User: The target is a YCII-related domain-containing protein from Pseudomonadota.

Target sequence: MFNVYLTFAENKALAAEFMQGHKDWIKQGVEEGVFLMVGSIKPSDDNPKAGGFIMAFNLSYDALVEKVNQDPFVIHKVVQAEIYEVTPNQLDDRLAFLMPAQN

Starting minibinder sequence: SLSRRLKAVGERQVERVLRRLAEVRARYARSGSAADKAEIEGLIDLLIEAAYLWDLVWDAGDNEKDLRDIEKALDKLRAKIEEFIRNN

The predicted pose of the binder on its target:
């Protein structure tokens, strides 16, 4: 599985112009079953980090990079993406499907 | 400060959309209706917009020109949210 962070980049002021394309891109990822959760980082005075977050599953790293590069926000440098591959090792029973397959 | 005030405004707009979304999801669980599903989709769209404006408030710091521009966008989005909820 992958954690994707979307943080503001040099053209953040263009967000409104590309917002609909970004929303459509999100919906497509959810419909394809590869975006398990999409959300926003809640900033606070203690942790002023802001931005988008995507939990991606059921695709390769290379496929995810290709998909992220098709986001209009990434294309137009409204945001930049950081992708971290995560191997689950402790999970709540409700999320057991995230465990890597055993041989 | 204007920054502190707009951080609170952005938070309240996100929370208002989230609260309505929770209500409609509960209704959809009972109804299964196309109308409730469409309202959920519209509320998710509004939530994305509200979250990005709130993020812009945090990113602007104390830049008053940027904060005034964001304030105008927050006012427009508030009206859009109110109209959407009223019409559904």
């Amino acid at each position: 599985m992958f954690n994707v962070y979307l943080t503001f980049a040099e053209n953040k002021a263009l967000a409104a112009e590309f917002m609909q394309g970004h929303k459509d891109w999100i919906k497509q990822g959810v419909e394809e079953g590869v975006f398990l959760m999409v959300g926003s980082i809640k900033p606070s005075d203690d942790n002023p980090k802001a931005g988008g977050f995507i939990m991606a599953f059921n695709l390769s790293y290379d496929a995810l990079v290709e998909k992220v590069n098709q986001d209009p926000f990434v294309i137009h440098k409204v945001v930049q993406a950081e992708i971290y591959e995560v191997t689950p090792n402790q999970l709540d029973d409700r999320l057991a499907f995230l465990m890597p397959a055993q041989n | 400060s204007l920054s502190r005030r707009l951080k609170a405004v952005g938070e309240r707009q996100v929370e208002r959309v989230l609260r309505r979304l929770a209500e409609v999801r509960a209704r959809y669980a009972r109804s299964g209706s196309a109308a409730d599903k469409a309202e959920i989709e519209g509320l998710i769209d509004l939530l994305i917009e509200a979250a990005y404006l709130w993020d812009l408030v945090w990113d602007a710091g104390d830049n008053e020109k940027d904060l005034r521009d964001i304030e105008k966008a927050l006012d427009k989005l508030r009206a859009k949210i109110e109209e959407f909820i009223r019409n559904n």

Model: All structures and outcomes here come from comparing computed predictions, and none is measured.

User: Say whether the binder mutations D45Q and A51L together raise binding.

Model: They don't; predicted binding falls sharply. Binder Asp45 starts against target Lys23 and forms a salt bridge with Lys27, while binder Ala51 grazes target Ser40. The variant cannot be placed reliably on the target. Losing a negative charge near two lysines may matter, but the two mutations' effects are not separated.

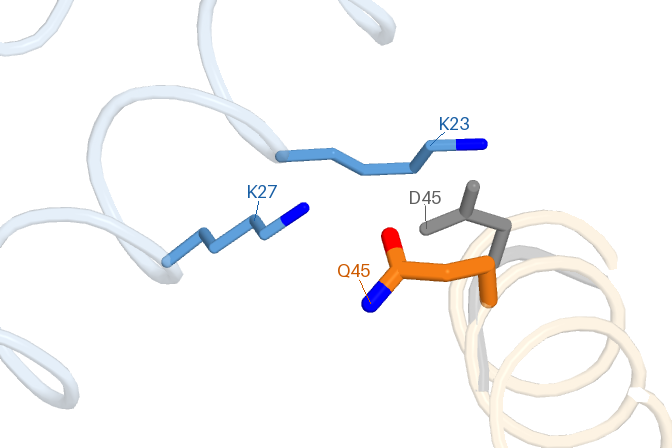
D45Q beside target Lys23 and Lys27, with the old side chain gray, the new one orange and target residues blue. These views use one predicted model apiece and draw its polar contacts as dashes; a bond that most other predictions lack is treated as absent in the text.

User: Identify the impact of E11K with W54L on binding strength.

Model: Predicted strength decreases greatly. In the starting design, binder Glu11 pairs with target Lys42, and binder Trp54 rests on target Lys42 and Pro43. No dependable complex emerges for the variant, plausibly because it both reverses a complementary charge and removes a broad ring at the same lysine.

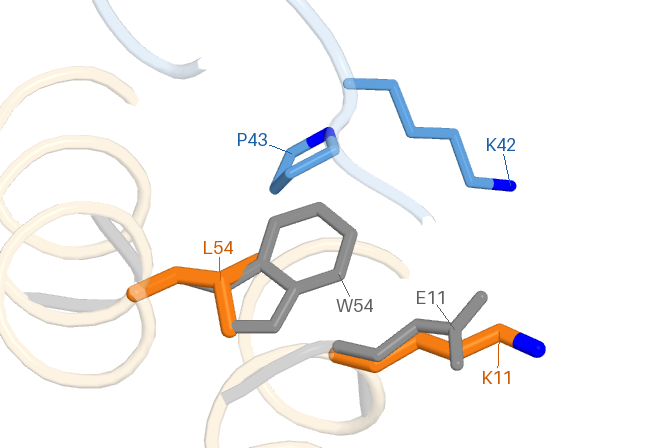
E11K and W54L with target Lys42 and Pro43.

User: Describe the binding consequence of Y52V with D66E in brief.

Model: A predicted improvement, making this the running best. Binder Val52 keeps tyrosine's contacts with target Phe8 and Met19, though not Phe73, and binder Glu49 now also meets Met19. Binder Asp66 has no stable partner, whereas the longer Glu66 reaches target Lys12 for a salt bridge. Either mutation could account for the gain.

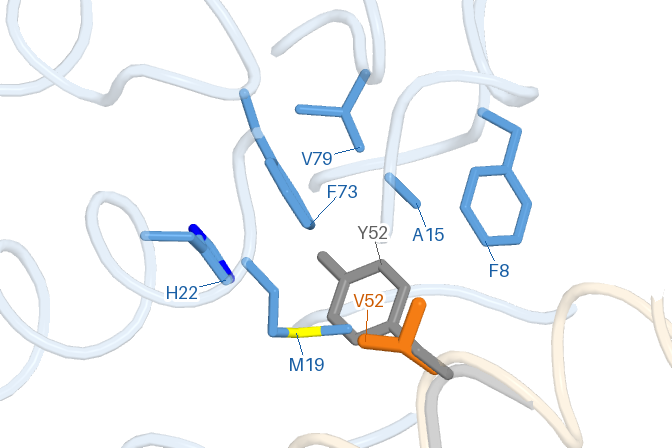
Y52V among target Phe8, Met19 and Phe73.

User: Good or bad for binding: D45Y?

Model: Bad, by a wide predicted margin. In the running best, binder Asp45 lies against target Lys23; tyrosine touches both Lys23 and Lys27. Elsewhere, binder Asp55 gains target Gly51 and binder Leu56 loses target Lys12. A bulky, neutral ring may shift the helix unfavorably despite its extra reach.

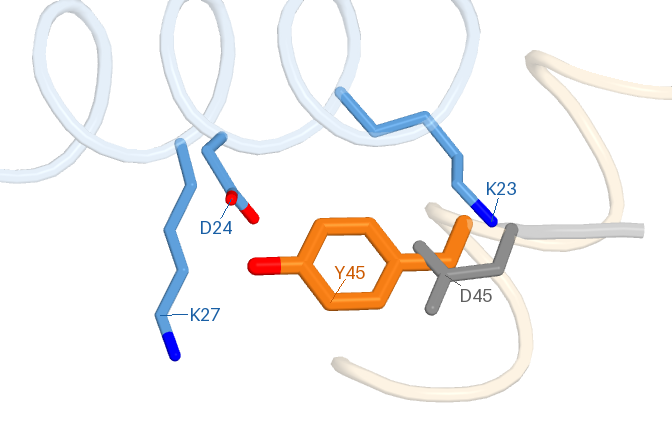
D45Y near target Lys23, Asp24 and Lys27.

User: Tell me plainly whether L56W with W58S helps or harms binding.

Model: It harms predicted binding severely. Binder Trp58 covers the target loop residues Pro43, Ser44, Asp45 and Pro48, while serine only brushes Pro43 and Ala50. Binder Trp56 keeps leucine's contact with target Phe8 but loses Lys12. Uncovering the loop is a likely cost, though neither mutation is tested alone.

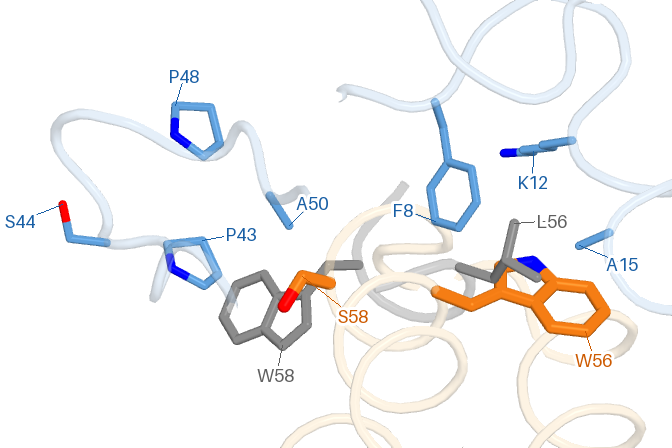
L56W and W58S with target Phe8, Lys12, Pro43 and Pro48.

User: Say whether I48V raises binding.

Model: It doesn't; predicted binding is about flat, so Ile48 stays. Both side chains sit against target Lys23 from the binder's second helix, suggesting that isoleucine's extra carbon adds little.

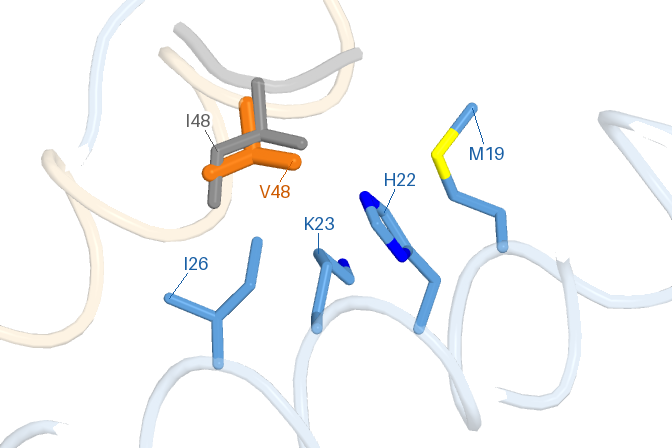
I48V beside target Met19, His22, Lys23 and Ile26.

User: Identify the impact of D59F on binding strength.

Model: Modelled strength decreases. Binder Asp59 touches target Phe8 and forms a salt bridge with Lys12. Phenylalanine touches both and adds Ala50, but cannot pair with the charge, and binder Trp58 loses target Pro48. The added nonpolar surface apparently fails to repay those losses.

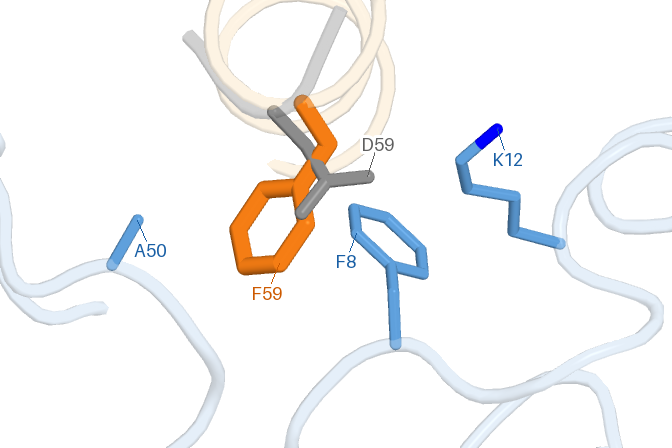
D59F with target Phe8, Lys12 and Ala50.

User: Briefly describe the binding consequence of D45Q alone.

Model: A steep predicted decline. Binder Asp45 contacts target Lys23, but the glutamine variant has no trustworthy placement. This time the mutation is isolated, suggesting that a longer, neutral amide suits this lysine-bearing target helix poorly.

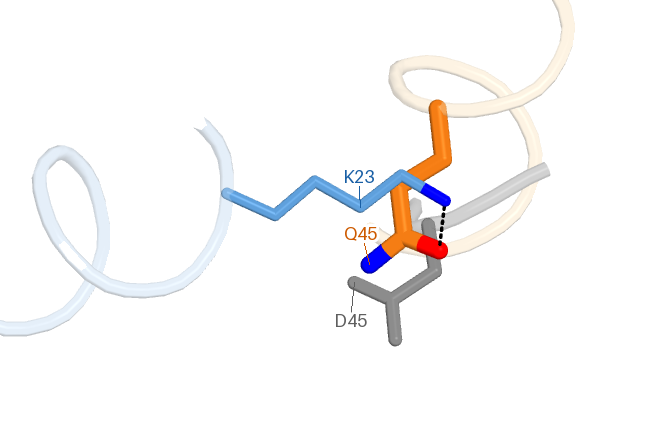
D45Q next to target Lys23.

User: Good or bad for binding: L56M with E66Q?

Model: Very bad, the prediction says. Binder Leu56 nestles against target Phe8 and Lys12, and binder Glu66 pairs with that lysine. The variant's arrangement is too uncertain to read. Neutralizing the acid or introducing flexible methionine could each unsettle this patch.

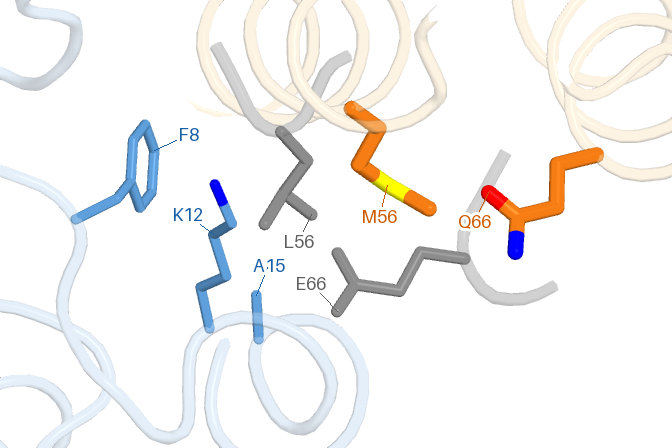
L56M and E66Q near target Phe8, Lys12 and Ala15.

User: Tell me plainly whether V52Y with L56F helps or harms.

Model: It harms predicted binding. Binder Tyr52 meets target Phe8 and Met19, as valine does, and binder Phe56 adds target Ala15 to leucine's contacts. However, binder Glu49 loses target Met19. Two larger rings may fit this surface less well than the compact aliphatic pair.

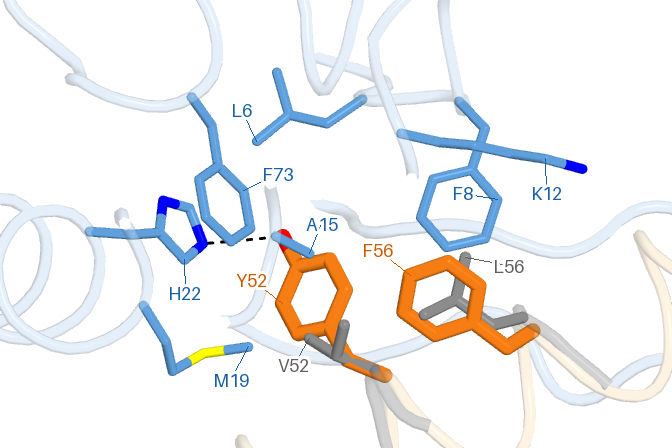
V52Y and L56F among target Phe8, Lys12, Ala15 and Met19.

User: Say whether D45I raises binding.

Model: It doesn't; expected binding drops a long way. With isoleucine replacing binder Asp45 beside target Lys23, no reliable complex is predicted. As with glutamine and tyrosine, uncharged bulk seems unwelcome here.

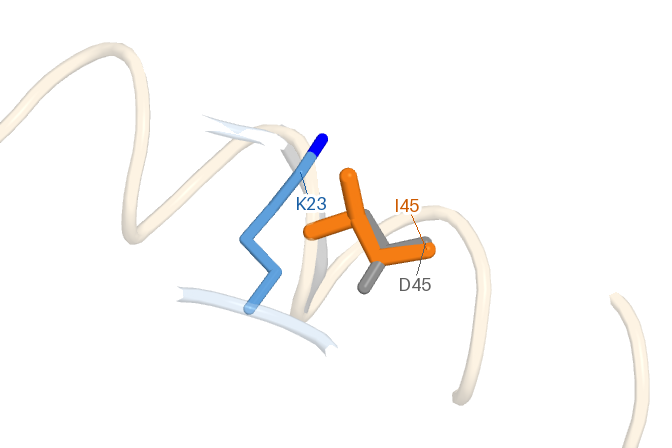
D45I beside target Lys23.

User: Identify the impact of E49K on binding strength.

Model: Computed strength decreases sharply. Binder Glu49 leans on target Met19 and makes a salt bridge with Lys23. The variant's contacts are uncertain, but putting a positive charge opposite that lysine probably turns attraction into repulsion.

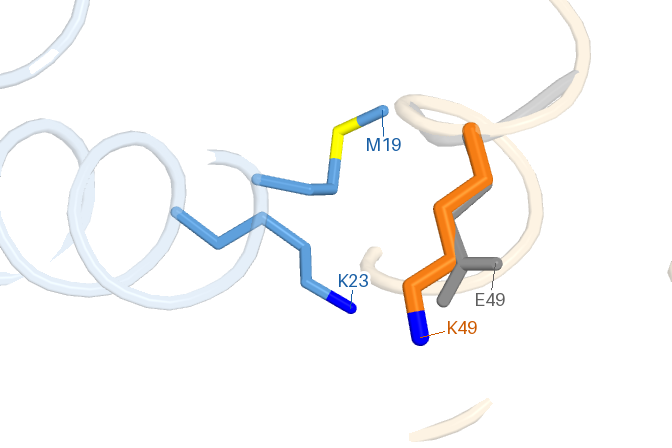
E49K with target Met19 and Lys23.

User: Describe the binding consequence of D59Y in brief.

Model: A predicted decline. Binder Tyr59 retains contact with target Phe8 and Lys12, adds Ala50 and hydrogen-bonds to its backbone. Like phenylalanine, it gives up aspartate's salt bridge to Lys12, so charge appears more useful here than a ring.

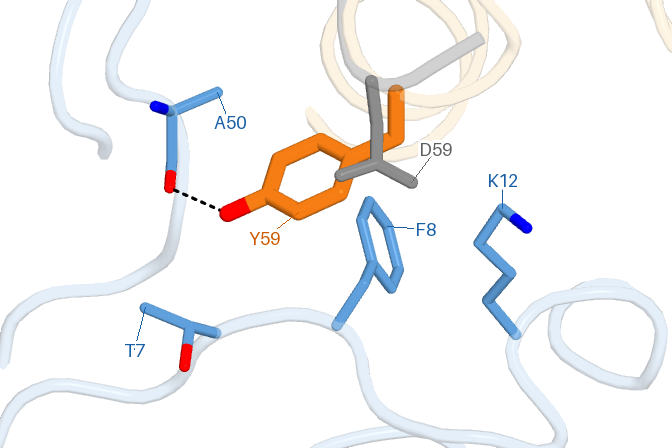
D59Y near target Phe8, Lys12 and Ala50.

User: Good or bad for binding: I48L with L56E?

Model: Bad, with a large predicted loss. Binder Ile48 ordinarily meets target Lys23, and binder Leu56 meets target Phe8 and Lys12; the variant finds no convincing fit. Pressing a carboxylate against Phe8 may be costly, although the altered branching at binder position 48 could also contribute.

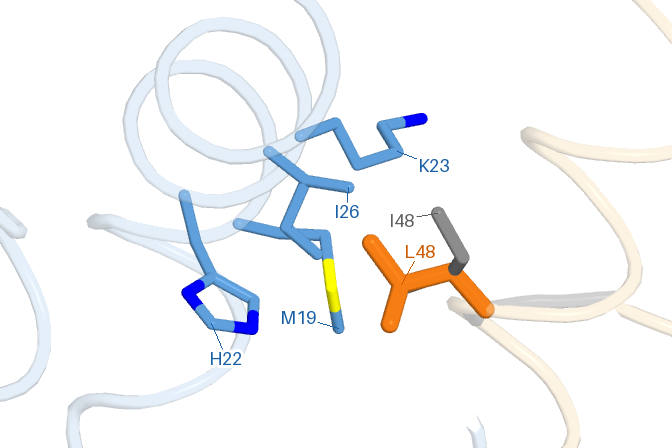
I48L beside target Met19, His22, Lys23 and Ile26.

User: Tell me plainly whether A51Q helps or harms.

Model: It helps predicted binding and joins the running best. Binder Ala51 scarcely reaches Ser40 on a target strand, while glutamine settles against it. Binder Asp55 also gains a hydrogen bond to that serine. The longer polar side chain plausibly fills space beside the hydroxyl.

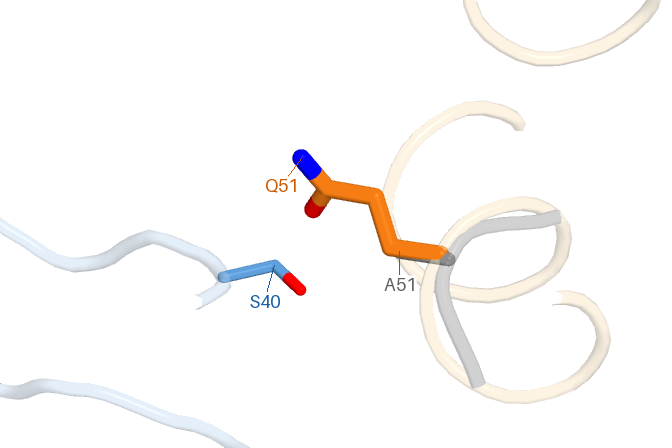
A51Q next to target Ser40.

User: Say whether D55G raises binding.

Model: It does in the prediction, and it is carried forward. Binder Asp55 contacts target Phe8 and Ala50 and hydrogen-bonds to Ser40. Glycine loses that bond and only skims the other two, but binder Asp59 gains a backbone hydrogen bond with target Lys12. Removing a charge from nonpolar surroundings may let the helix seat better.

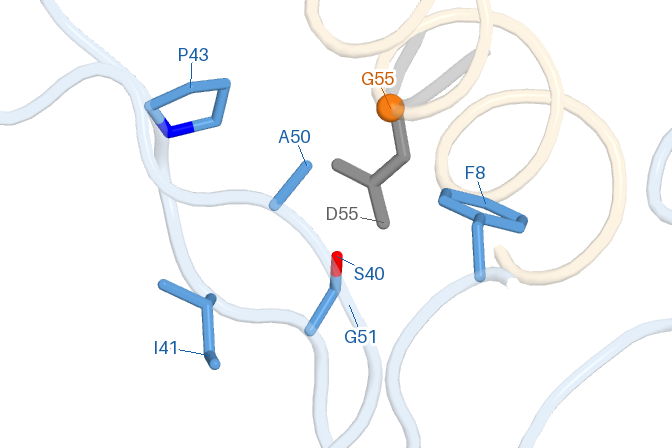
D55G among target Phe8, Ser40 and Ala50.

User: Identify the impact of E66F on binding strength.

Model: Predicted strength is essentially unaffected, so Glu66 stays. On the binder's third helix, phenylalanine trades the salt bridge with target Lys12 for packing against Lys12 and Ala13. The two kinds of contact may roughly balance.

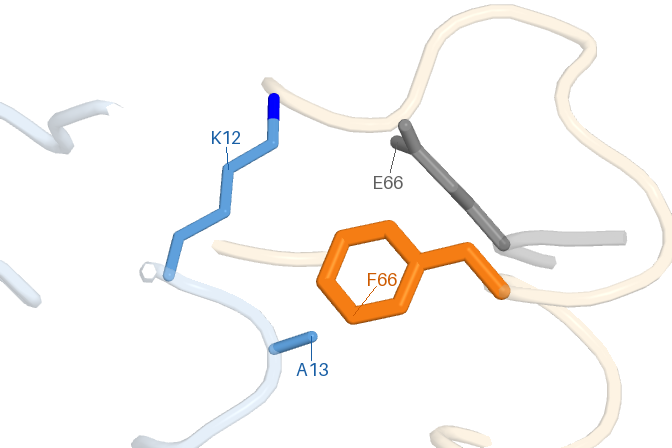
E66F with target Lys12 and Ala13.

User: Briefly describe the binding consequence of D45L with E49R.

Model: A large predicted decline. Binder Leu45 still touches target Lys23, but binder Arg49 keeps only target Met19, losing glutamate's salt bridge to Lys23. Binder Glu41 pairs with that lysine instead. Binder Val52 loses a contact with target Phe73 present in the running best, and binder Asp59 loses its backbone hydrogen bond. Both mutations resemble earlier unfavorable ones, so either may be responsible.

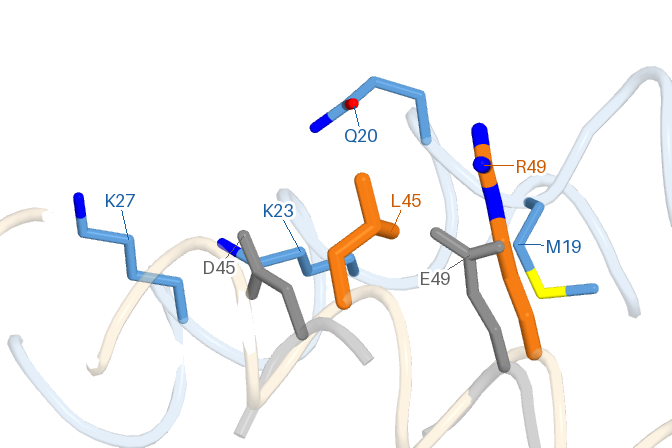
D45L and E49R near target Met19, Lys23 and Lys27.

User: Good or bad for binding: D45G with A73L?

Model: Good, as predicted binding rises, and this becomes the running best. Binder Gly45 gives up most of aspartate's contact with target Lys23. On the third helix, binder Leu73 reaches target Ala16, where alanine has no lasting contact. The new hydrophobic contact may drive the gain, or glycine may relieve crowding; neither is isolated. A charge at position 45 is evidently dispensable in this combination.

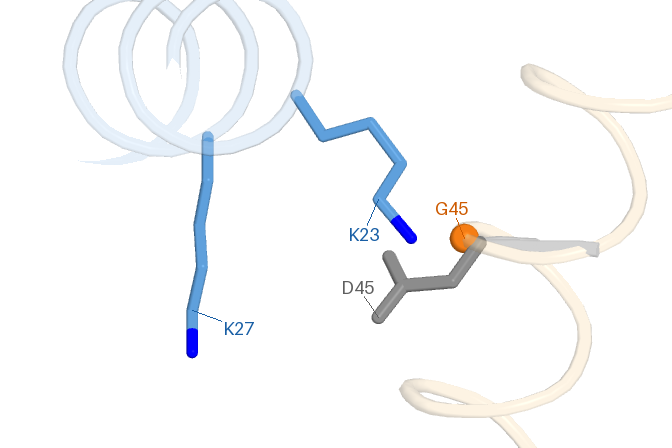
D45G beside target Lys23 and Lys27.

User: Which design ranks highest overall?

Model: The one carrying D45G, A51Q, Y52V, D55G, D66E and A73L. Its predicted binding is far better than the starting design's, and its interface is modelled with confidence.

Final sequence: SLSRRLKAVGERQVERVLRRLAEVRARYARSGSAADKAEIEGLIGLLIEAQVLWGLVWDAGDNEKELRDIEKLLDKLRAKIEEFIRNN

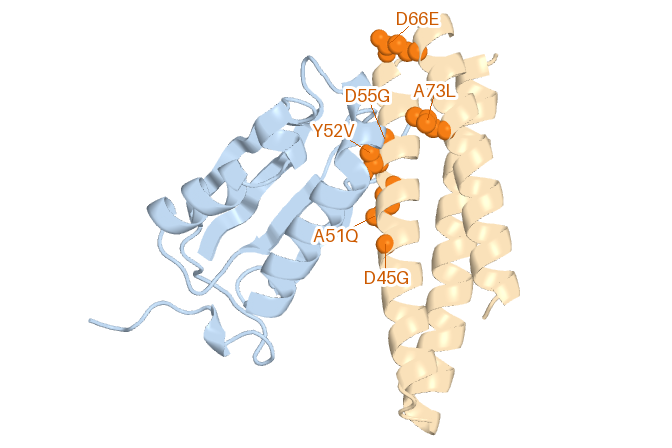
The whole final complex, with the target pale blue, the binder pale orange and side chains that differ from the start as orange spheres.

User: What does this target want from a binder?

Model: The predictions favor a second helix that combines nonpolar packing with acids facing the target's lysines. Binder Glu49 pairs with target Lys23, and binder Asp59 with target Lys12. Between them, compact Val52 and Leu56 cover the target patch around Phe8, with glycine at 55 and Gln51 against target Ser40. Binder Trp54 and Trp58 lay broad rings on the target loop from Lys42 to Pro48, though each is changed only alongside another mutation.

Binder position 48 accepts isoleucine or valine. On the third helix, position 66 accepts glutamate or phenylalanine against target Lys12, and Leu73 against target Ala16 is favored together with Gly45.

The predictions argue against positive charge at binder position 49, aromatic rings at 59, and glutamine, isoleucine or tyrosine at 45. Paired mutations also caution against lysine at 11, tyrosine at 52, replacing Leu56 and shrinking either interface tryptophan.